Client: The target is Endonuclease V from Pseudomonadota: MILAIDVAYSGTSAQVAGGIFDAWEATDLFKQYRISLDHIMDYESGQFYKRELPCIQALLAQITEHINMIIIDGYVHLGNEQKAGLGQYLYEALMLKVPVIGVAKNQFTGTPKDCEILRGQSLQPLYISAIGIELELAKQYVKSMYGKYRIPKLLKDVDRLSKMP

The starting minibinder is: MKFTEEQLRRIANKVIYGRALVKNGFEKILSKILSKVDEEVAKEVKKLAFMSFEEFKEYLSKHNLSKYFKKYLEQQ

Structure prediction before any mutation:
Amino acid sequence: MILAIDVAYSGTSAQVAGGIFDAWEATDLFKQYRISLDHIMDYESGQFYKRELPCIQALLAQITEHINMIIIDGYVHLGNEQKAGLGQYLYEALMLKVPVIGVAKNQFTGTPKDCEILRGQSLQPLYISAIGIELELAKQYVKSMYGKYRIPKLLKDVDRLSKMP
Amino acid sequence: MKFTEEQLRRIANKVIYGRALVKNGFEKILSKILSKVDEEVAKEVKKLAFMSFEEFKEYLSKHNLSKYFKKYLEQQ
Repeated sequence: MILAIDVAYSGTSAQVAGGIFDAWEATDLFKQYRISLDHIMDYESGQFYKRELPCIQALLAQITEHINMIIIDGYVHLGNEQKAGLGQYLYEALMLKVPVIGVAKNQFTGTPKDCEILRGQSLQPLYISAIGIELELAKQYVKSMYGKYRIPKLLKDVDRLSKMP
Repeated sequence: MKFTEEQLRRIANKVIYGRALVKNGFEKILSKILSKVDEEVAKEVKKLAFMSFEEFKEYLSKHNLSKYFKKYLEQQ
């Protein structure tokens, strides 16, 4: 099954949402997970993963389903130098290695054009990165996801879940 | 052996992420998560999550569990 993760921060608190689905074209989440965390500490610029990775690990501790692929809201690799991003650190921290796909909504400086996909009628791309799976295949998967807009419906659903009171 | 290999792999994930929760000061969150799983699994995960790294290594060796934590042990 595929797990999409999103984290929303409010002050020193975070909500971590996970949505599980069983097909790339699925219209609905198979299962939803959410956990609220308090006393989240800030980290230095360029080390944002040190804040978000523990949050994602807390969510992963709740999950009982077999996950064979993970999607995050962000980058696996950063820029034209391909520095390690959140997705690479997550991949390295997994007990059982599964592919990690990063779907970023905003361009990081120097992101290669090969990372871009267009969906719906939007002229603003999504920025795809991957580890444990070929980039072109990851791009095809995200492009095939259900929805007529730039952001796949299920990724919007997980984002909304992370932001609900 | 009380658990299937699949159950042991699921316990391993909970132990590794449970140890991360304890290290980061999220013990209440771990307790909340464990209240929703089988009591026997919850006890085992909690015990292993609060061990020092050396105690954890010794426990895994004694109970022949190190193979389920190989990647984790190598990364420490």

Consultant: Every structure and binding outcome here is a computer prediction, not a measurement.

Client: What does arginine in place of the binder's Gln75 do?

Consultant: It ranks worse than the starting design, which remains our reference, the best design so far. The edit is in helix 5, but neither version docks reliably, so contacts cannot explain the drop.

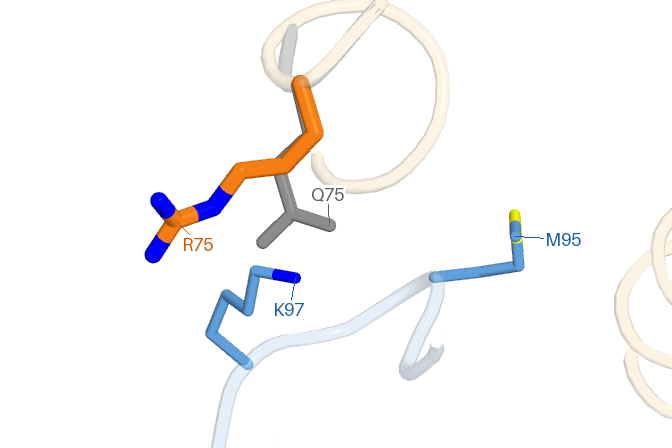
Arginine in place of Gln75 near target Met95 and Lys97, with the old binder overlaid on the new pose, the old side chain gray, the new one orange and target residues blue. Here and below, any dashes link polar atoms that lie close in one sampled model; the text counts only contacts that most of the models share.

Client: And arginine in place of Tyr17, in the binder's helix 1?

Consultant: That is predicted to weaken binding. An aromatic ring gives way to a flexible, positive side chain, and the binder's placement stays uncertain.

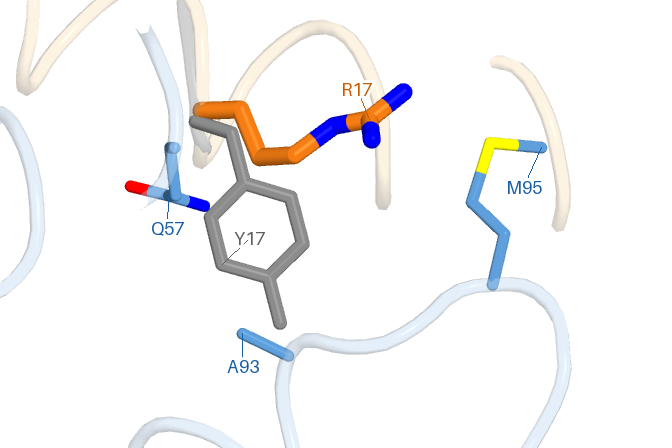
Arginine in place of Tyr17, with target Gln57, Ala93 and Met95.

Client: What about tryptophan in place of Tyr17, histidine in place of Phe26 and asparagine in place of Lys71 together?

Consultant: This variant ranks worse. It alters the binder's helix 1, a loop and helix 5 at once, without a dependable pose, so no single edit can be blamed.

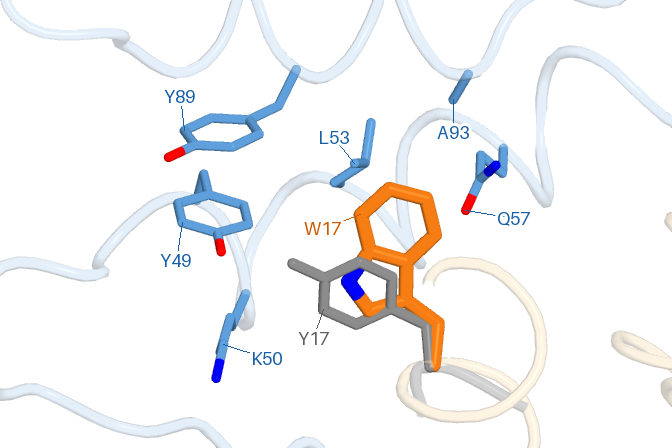
Tryptophan in place of Tyr17, with target residues including Tyr49, Leu53, Gln57 and Tyr89.

Client: Asparagine in place of Lys28, in the binder's helix 2?

Consultant: Predicted binding weakens. The edit removes a positive charge, but there is no trustworthy interface in which to interpret that.

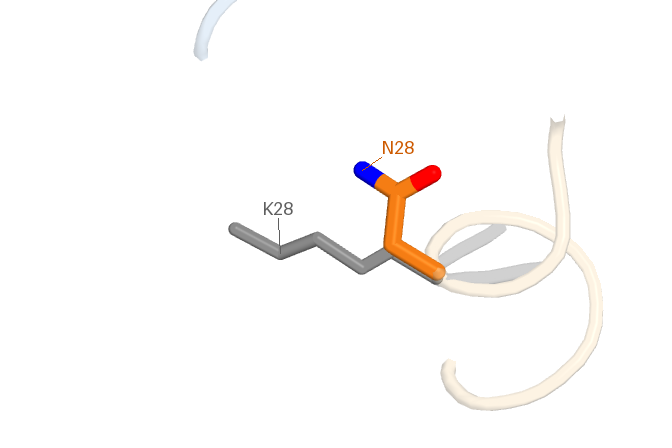
Asparagine in place of Lys28, with no target residue near enough to draw.

Client: How does leucine in place of Ala20 fare?

Consultant: It ranks worse, so the starting design is still the reference. Extra hydrophobic bulk on the binder's helix 1 leaves the docking unresolved.

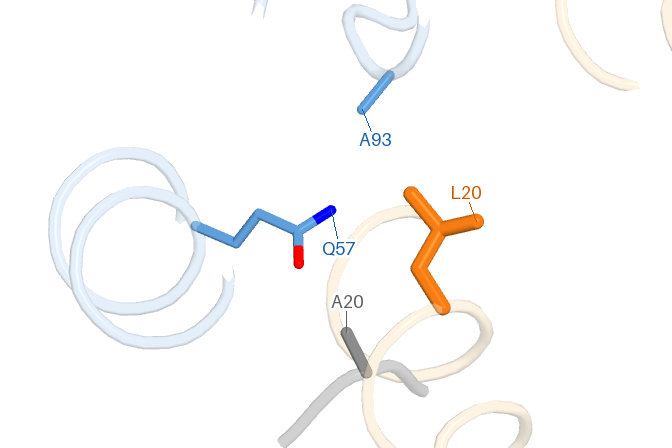
Leucine in place of Ala20, with target Gln57 and Ala93.

Client: And glutamine in place of Lys32, in the binder's helix 2?

Consultant: That is predicted to strengthen binding greatly, and it becomes the reference. The binder now takes a defined pose, with Gln32 lying against target Leu37 and Asp38, where a strand runs into a loop, and hydrogen bonding to the Asp38 backbone. Lysine might seem the natural partner for an aspartate, but this bond is to the main chain. A neutral amide, able both to donate and to accept hydrogen bonds, may suit that spot better.

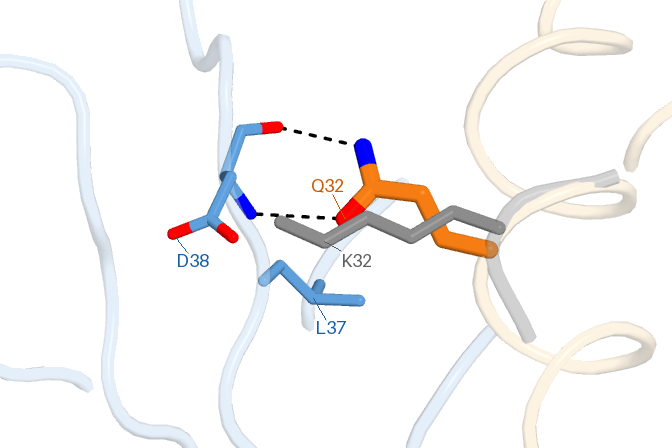
Glutamine in place of Lys32, with target Leu37 and Asp38.

Client: What happens with methionine in place of that Gln32?

Consultant: It ranks worse, so glutamine stays. Methionine still rests against target Leu37 and Asp38, but the backbone hydrogen bond disappears, and binder Ile29 loses contact with Leu37. This suggests that the polar tip supplies something that packing alone does not.

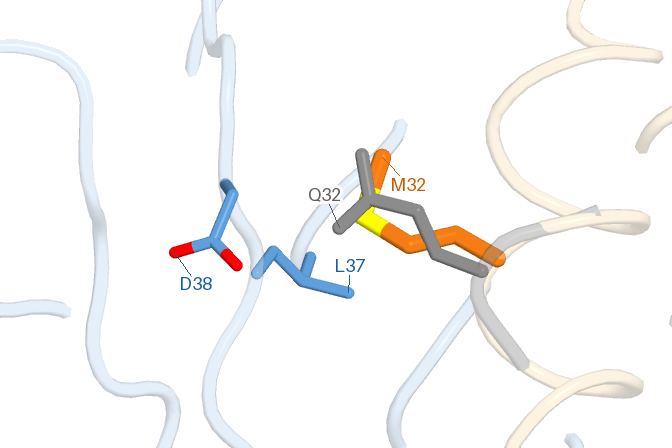
Methionine in place of Gln32, with target Leu37 and Asp38.

Client: Suppose the binder's helix 1 takes aspartate in place of Lys14, lysine in place of Leu21 and methionine in place of Asn24?

Consultant: The variant ranks far worse and no longer has a reliable pose. In the reference, Lys14 hydrogen bonds to target Gln62, Leu21 sits against target Pro54 and Gln57, and Asn24 only grazes target Gln57 and Ala93. Putting a charge at the leucine's packing site is a plausible cause, but the edits cannot be separated here.

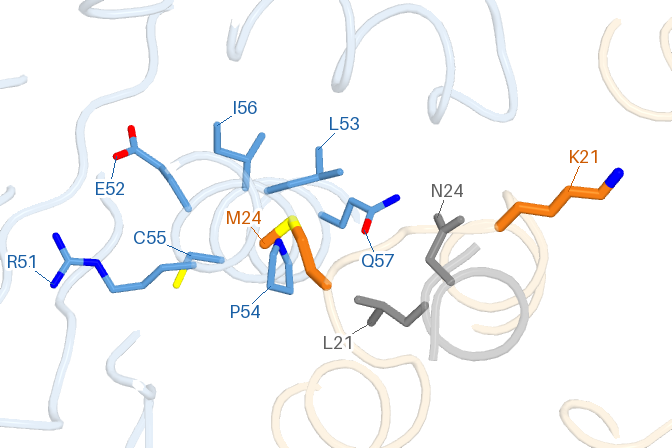
Methionine in place of Asn24 and lysine in place of Leu21, overlaid on the earlier pose beside target Arg51 through Gln57.

Client: What about histidine in place of Phe26 by itself?

Consultant: It ranks better and joins Gln32 in the reference. Either ring on this binder loop meets target Pro54, so the contact changes lie elsewhere. Binder Tyr17, Ile29 and Lys71 gain contacts with target Gln57, Ile40 and Leu96, respectively. Meanwhile, binder Ile16 leaves target Leu96, binder Leu21 leaves target Gln57, and binder Gln75 loses its hydrogen bond to the target's Lys97 backbone. The smaller, more polar ring may let the binder settle differently.

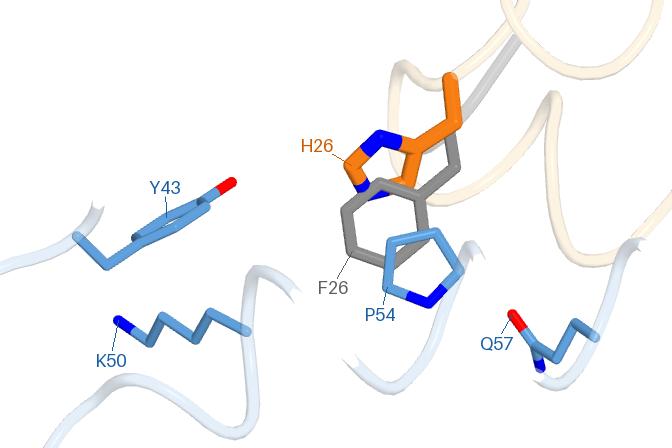
Histidine in place of Phe26, with target Tyr43, Lys50, Pro54 and Gln57.

Client: And tryptophan in place of Tyr17 on this reference?

Consultant: Predicted binding is about the same, so the edit is not kept. Both rings cover target Gln57, Leu60 and Ala61. The larger indole reaches target Ala93 and Leu94 but gives up Met95, which binder Gln75 picks up. A wider footprint brings no clear gain here.

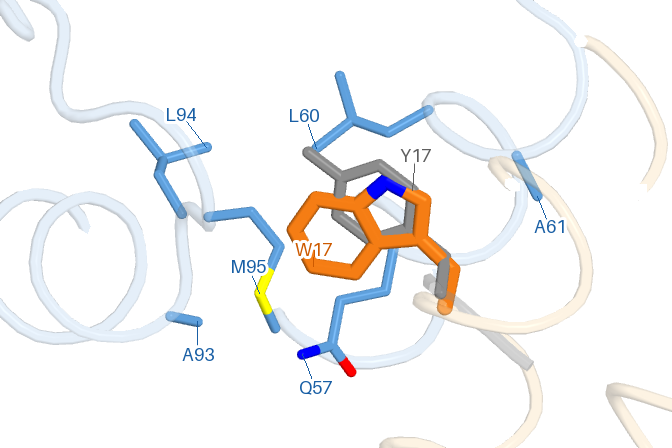
Tryptophan in place of Tyr17, with target Gln57, Leu60, Ala61, Ala93, Leu94 and Met95.

Client: How does arginine in place of Gln75 do now?

Consultant: It ranks about level, leaving the reference unchanged. Glutamine only brushes the target loop from Met95 to Lys97. Arginine hydrogen bonds to the backbone of target Leu94 and Met95 and lies against Met95 and Lys97. However, its positive charge is close to that lysine's, which may offset the new bonds.

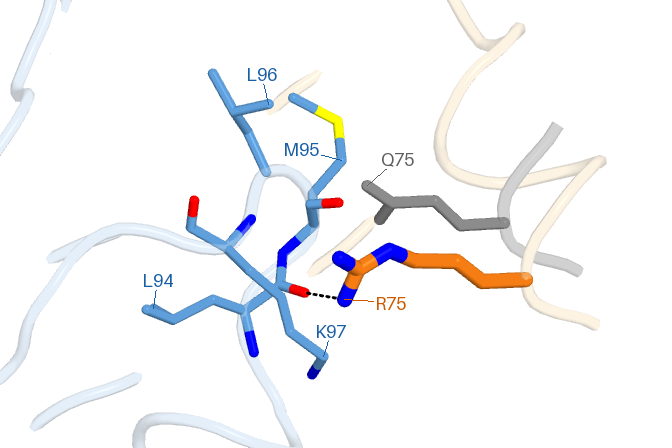
Arginine in place of Gln75, with target Leu94, Met95, Leu96 and Lys97.

Client: Alanine in place of the binder's Leu21?

Consultant: That is predicted to weaken binding sharply. Leucine leans on Pro54 in a target helix, and with alanine the binder loses its defined placement. This single edit points to nonpolar bulk here as an anchor, which also fits the earlier variant carrying lysine at this position.

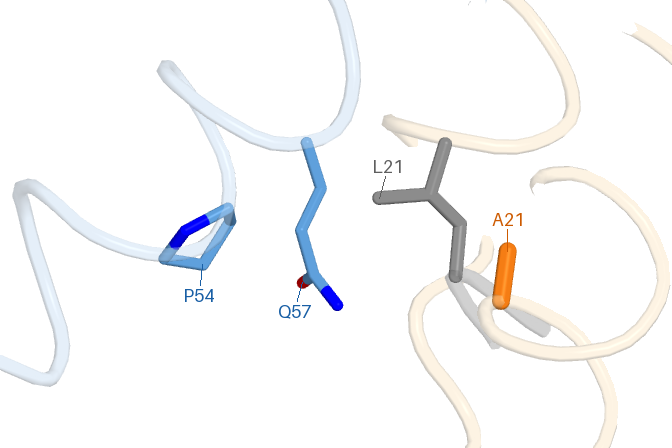
Alanine in place of Leu21, with target Pro54 and Gln57.

Client: What if tryptophan in place of Tyr17, asparagine in place of Lys28 and arginine in place of Gln75 come together?

Consultant: The combination ranks better, and all three enter the reference. Where Lys28 has no lasting target contact, Asn28 hydrogen bonds to the backbone of target His39. Binder Trp17 and Arg75 make much the same contacts as they do singly, and binder Lys14 gains contact with target Ala61.

Crediting Asn28 is tempting, since the other two are neutral separately on the previous reference, but the edits may cooperate. Asn28 appears alone only in the starting design, where it ranks worse, so an edit's value seems to depend on its surroundings.

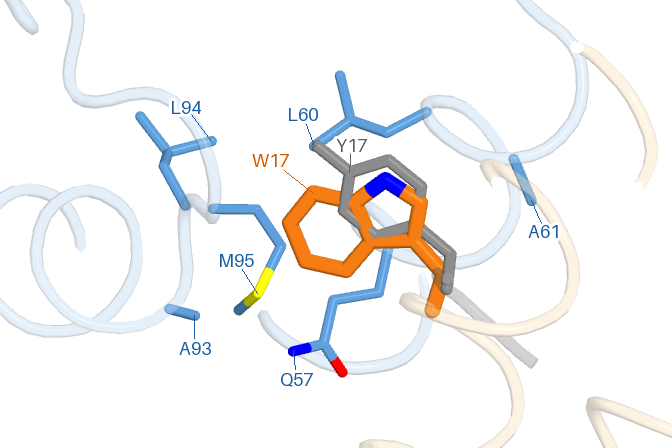
Tryptophan in place of Tyr17 in the combined variant, with target Gln57, Leu60, Ala61 and Ala93 through Met95.

Client: What about serine in place of Ile16, in the binder's helix 1?

Consultant: It is predicted to strengthen binding and is carried forward. Serine touches target Met95 as isoleucine does, and binder Trp17 now reaches Met95 too. Binder Arg75 trades its backbone hydrogen bond with target Met95 for one with Glu92. The smaller side chain may make room for those large residues to fit against the target.

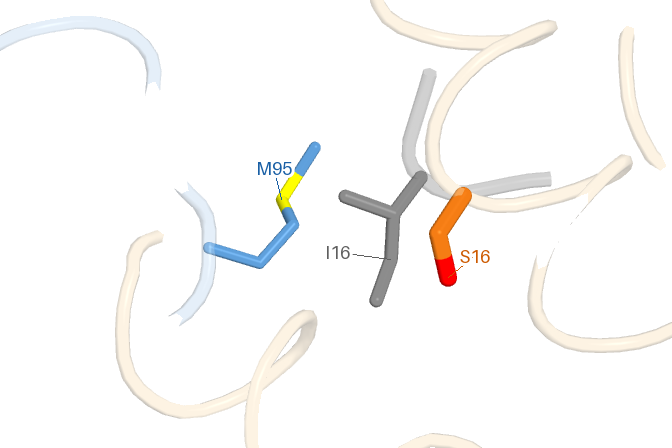
Serine in place of Ile16, with target Met95.

Client: And arginine in place of Asn13, on the same helix?

Consultant: This one ranks worse. Asparagine hydrogen bonds to the backbone of target Leu60, Ala61 and Ile63, where a helix ends. Arginine keeps only the Ile63 bond, while lying against Ile63 and Thr64. Binder Arg10 also loses target Thr64, and binder Lys14 loses target Ala61. The short amide probably fits this helix end in a way the long side chain cannot.

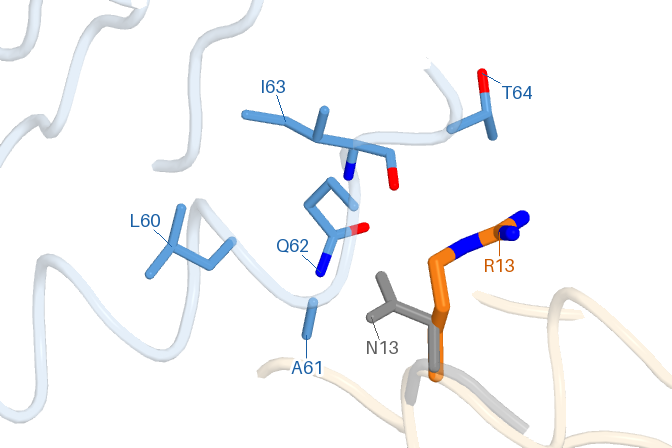
Arginine in place of Asn13, with target Leu60 through Thr64.

Client: Valine in place of Ile33, in the binder's helix 2?

Consultant: The ranking is essentially unchanged, and isoleucine stays. Both branched side chains meet target Ala58, so the extra carbon appears to matter little.

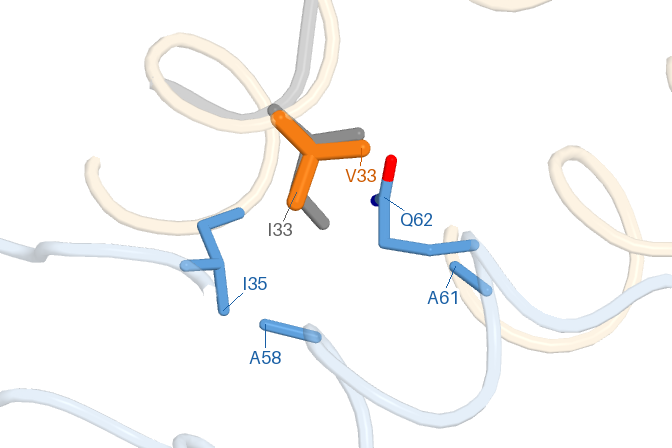
Valine in place of Ile33, with target Ile35, Ala58, Ala61 and Gln62.

Client: Which design is best overall?

Consultant: The one carrying Ser16, Trp17, His26, Asn28, Gln32 and Arg75. It ranks far better than the start and has a confidently predicted interface. Its sequence is: MKFTEEQLRRIANKVSWGRALVKNGHENILSQILSKVDEEVAKEVKKLAFMSFEEFKEYLSKHNLSKYFKKYLERQ

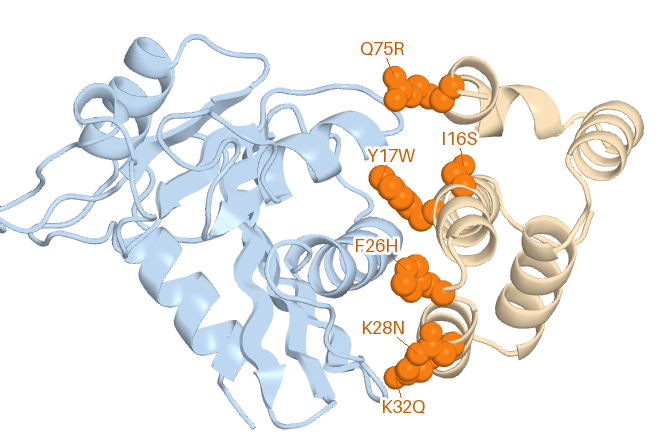
The final complex, with the target pale blue, the binder pale orange and side chains that differ from the start as orange spheres.

Client: So what does this target want from a binder?

Consultant: The predictions favor nonpolar packing along the target helix that runs through Pro54 and Ala61. Binder Leu21 appears to need its bulk against target Pro54, where binder His26 and Ile29 join it. A large aromatic at binder position 17 spans from that helix to target Met95, preferably beside a small residue at position 16. Position 33 accepts isoleucine or valine.

Around that patch, they favor polar side chains that hydrogen bond to the target's backbone: binder Asn13 at the helix end, Gln32 at target Asp38 and, with support only in combination, Asn28 at target His39 and Arg75 at target Glu92 and Leu94. On the binder, they argue against shrinking Leu21 to alanine, lengthening Asn13 to arginine, or replacing the Gln32 amide with lysine or methionine.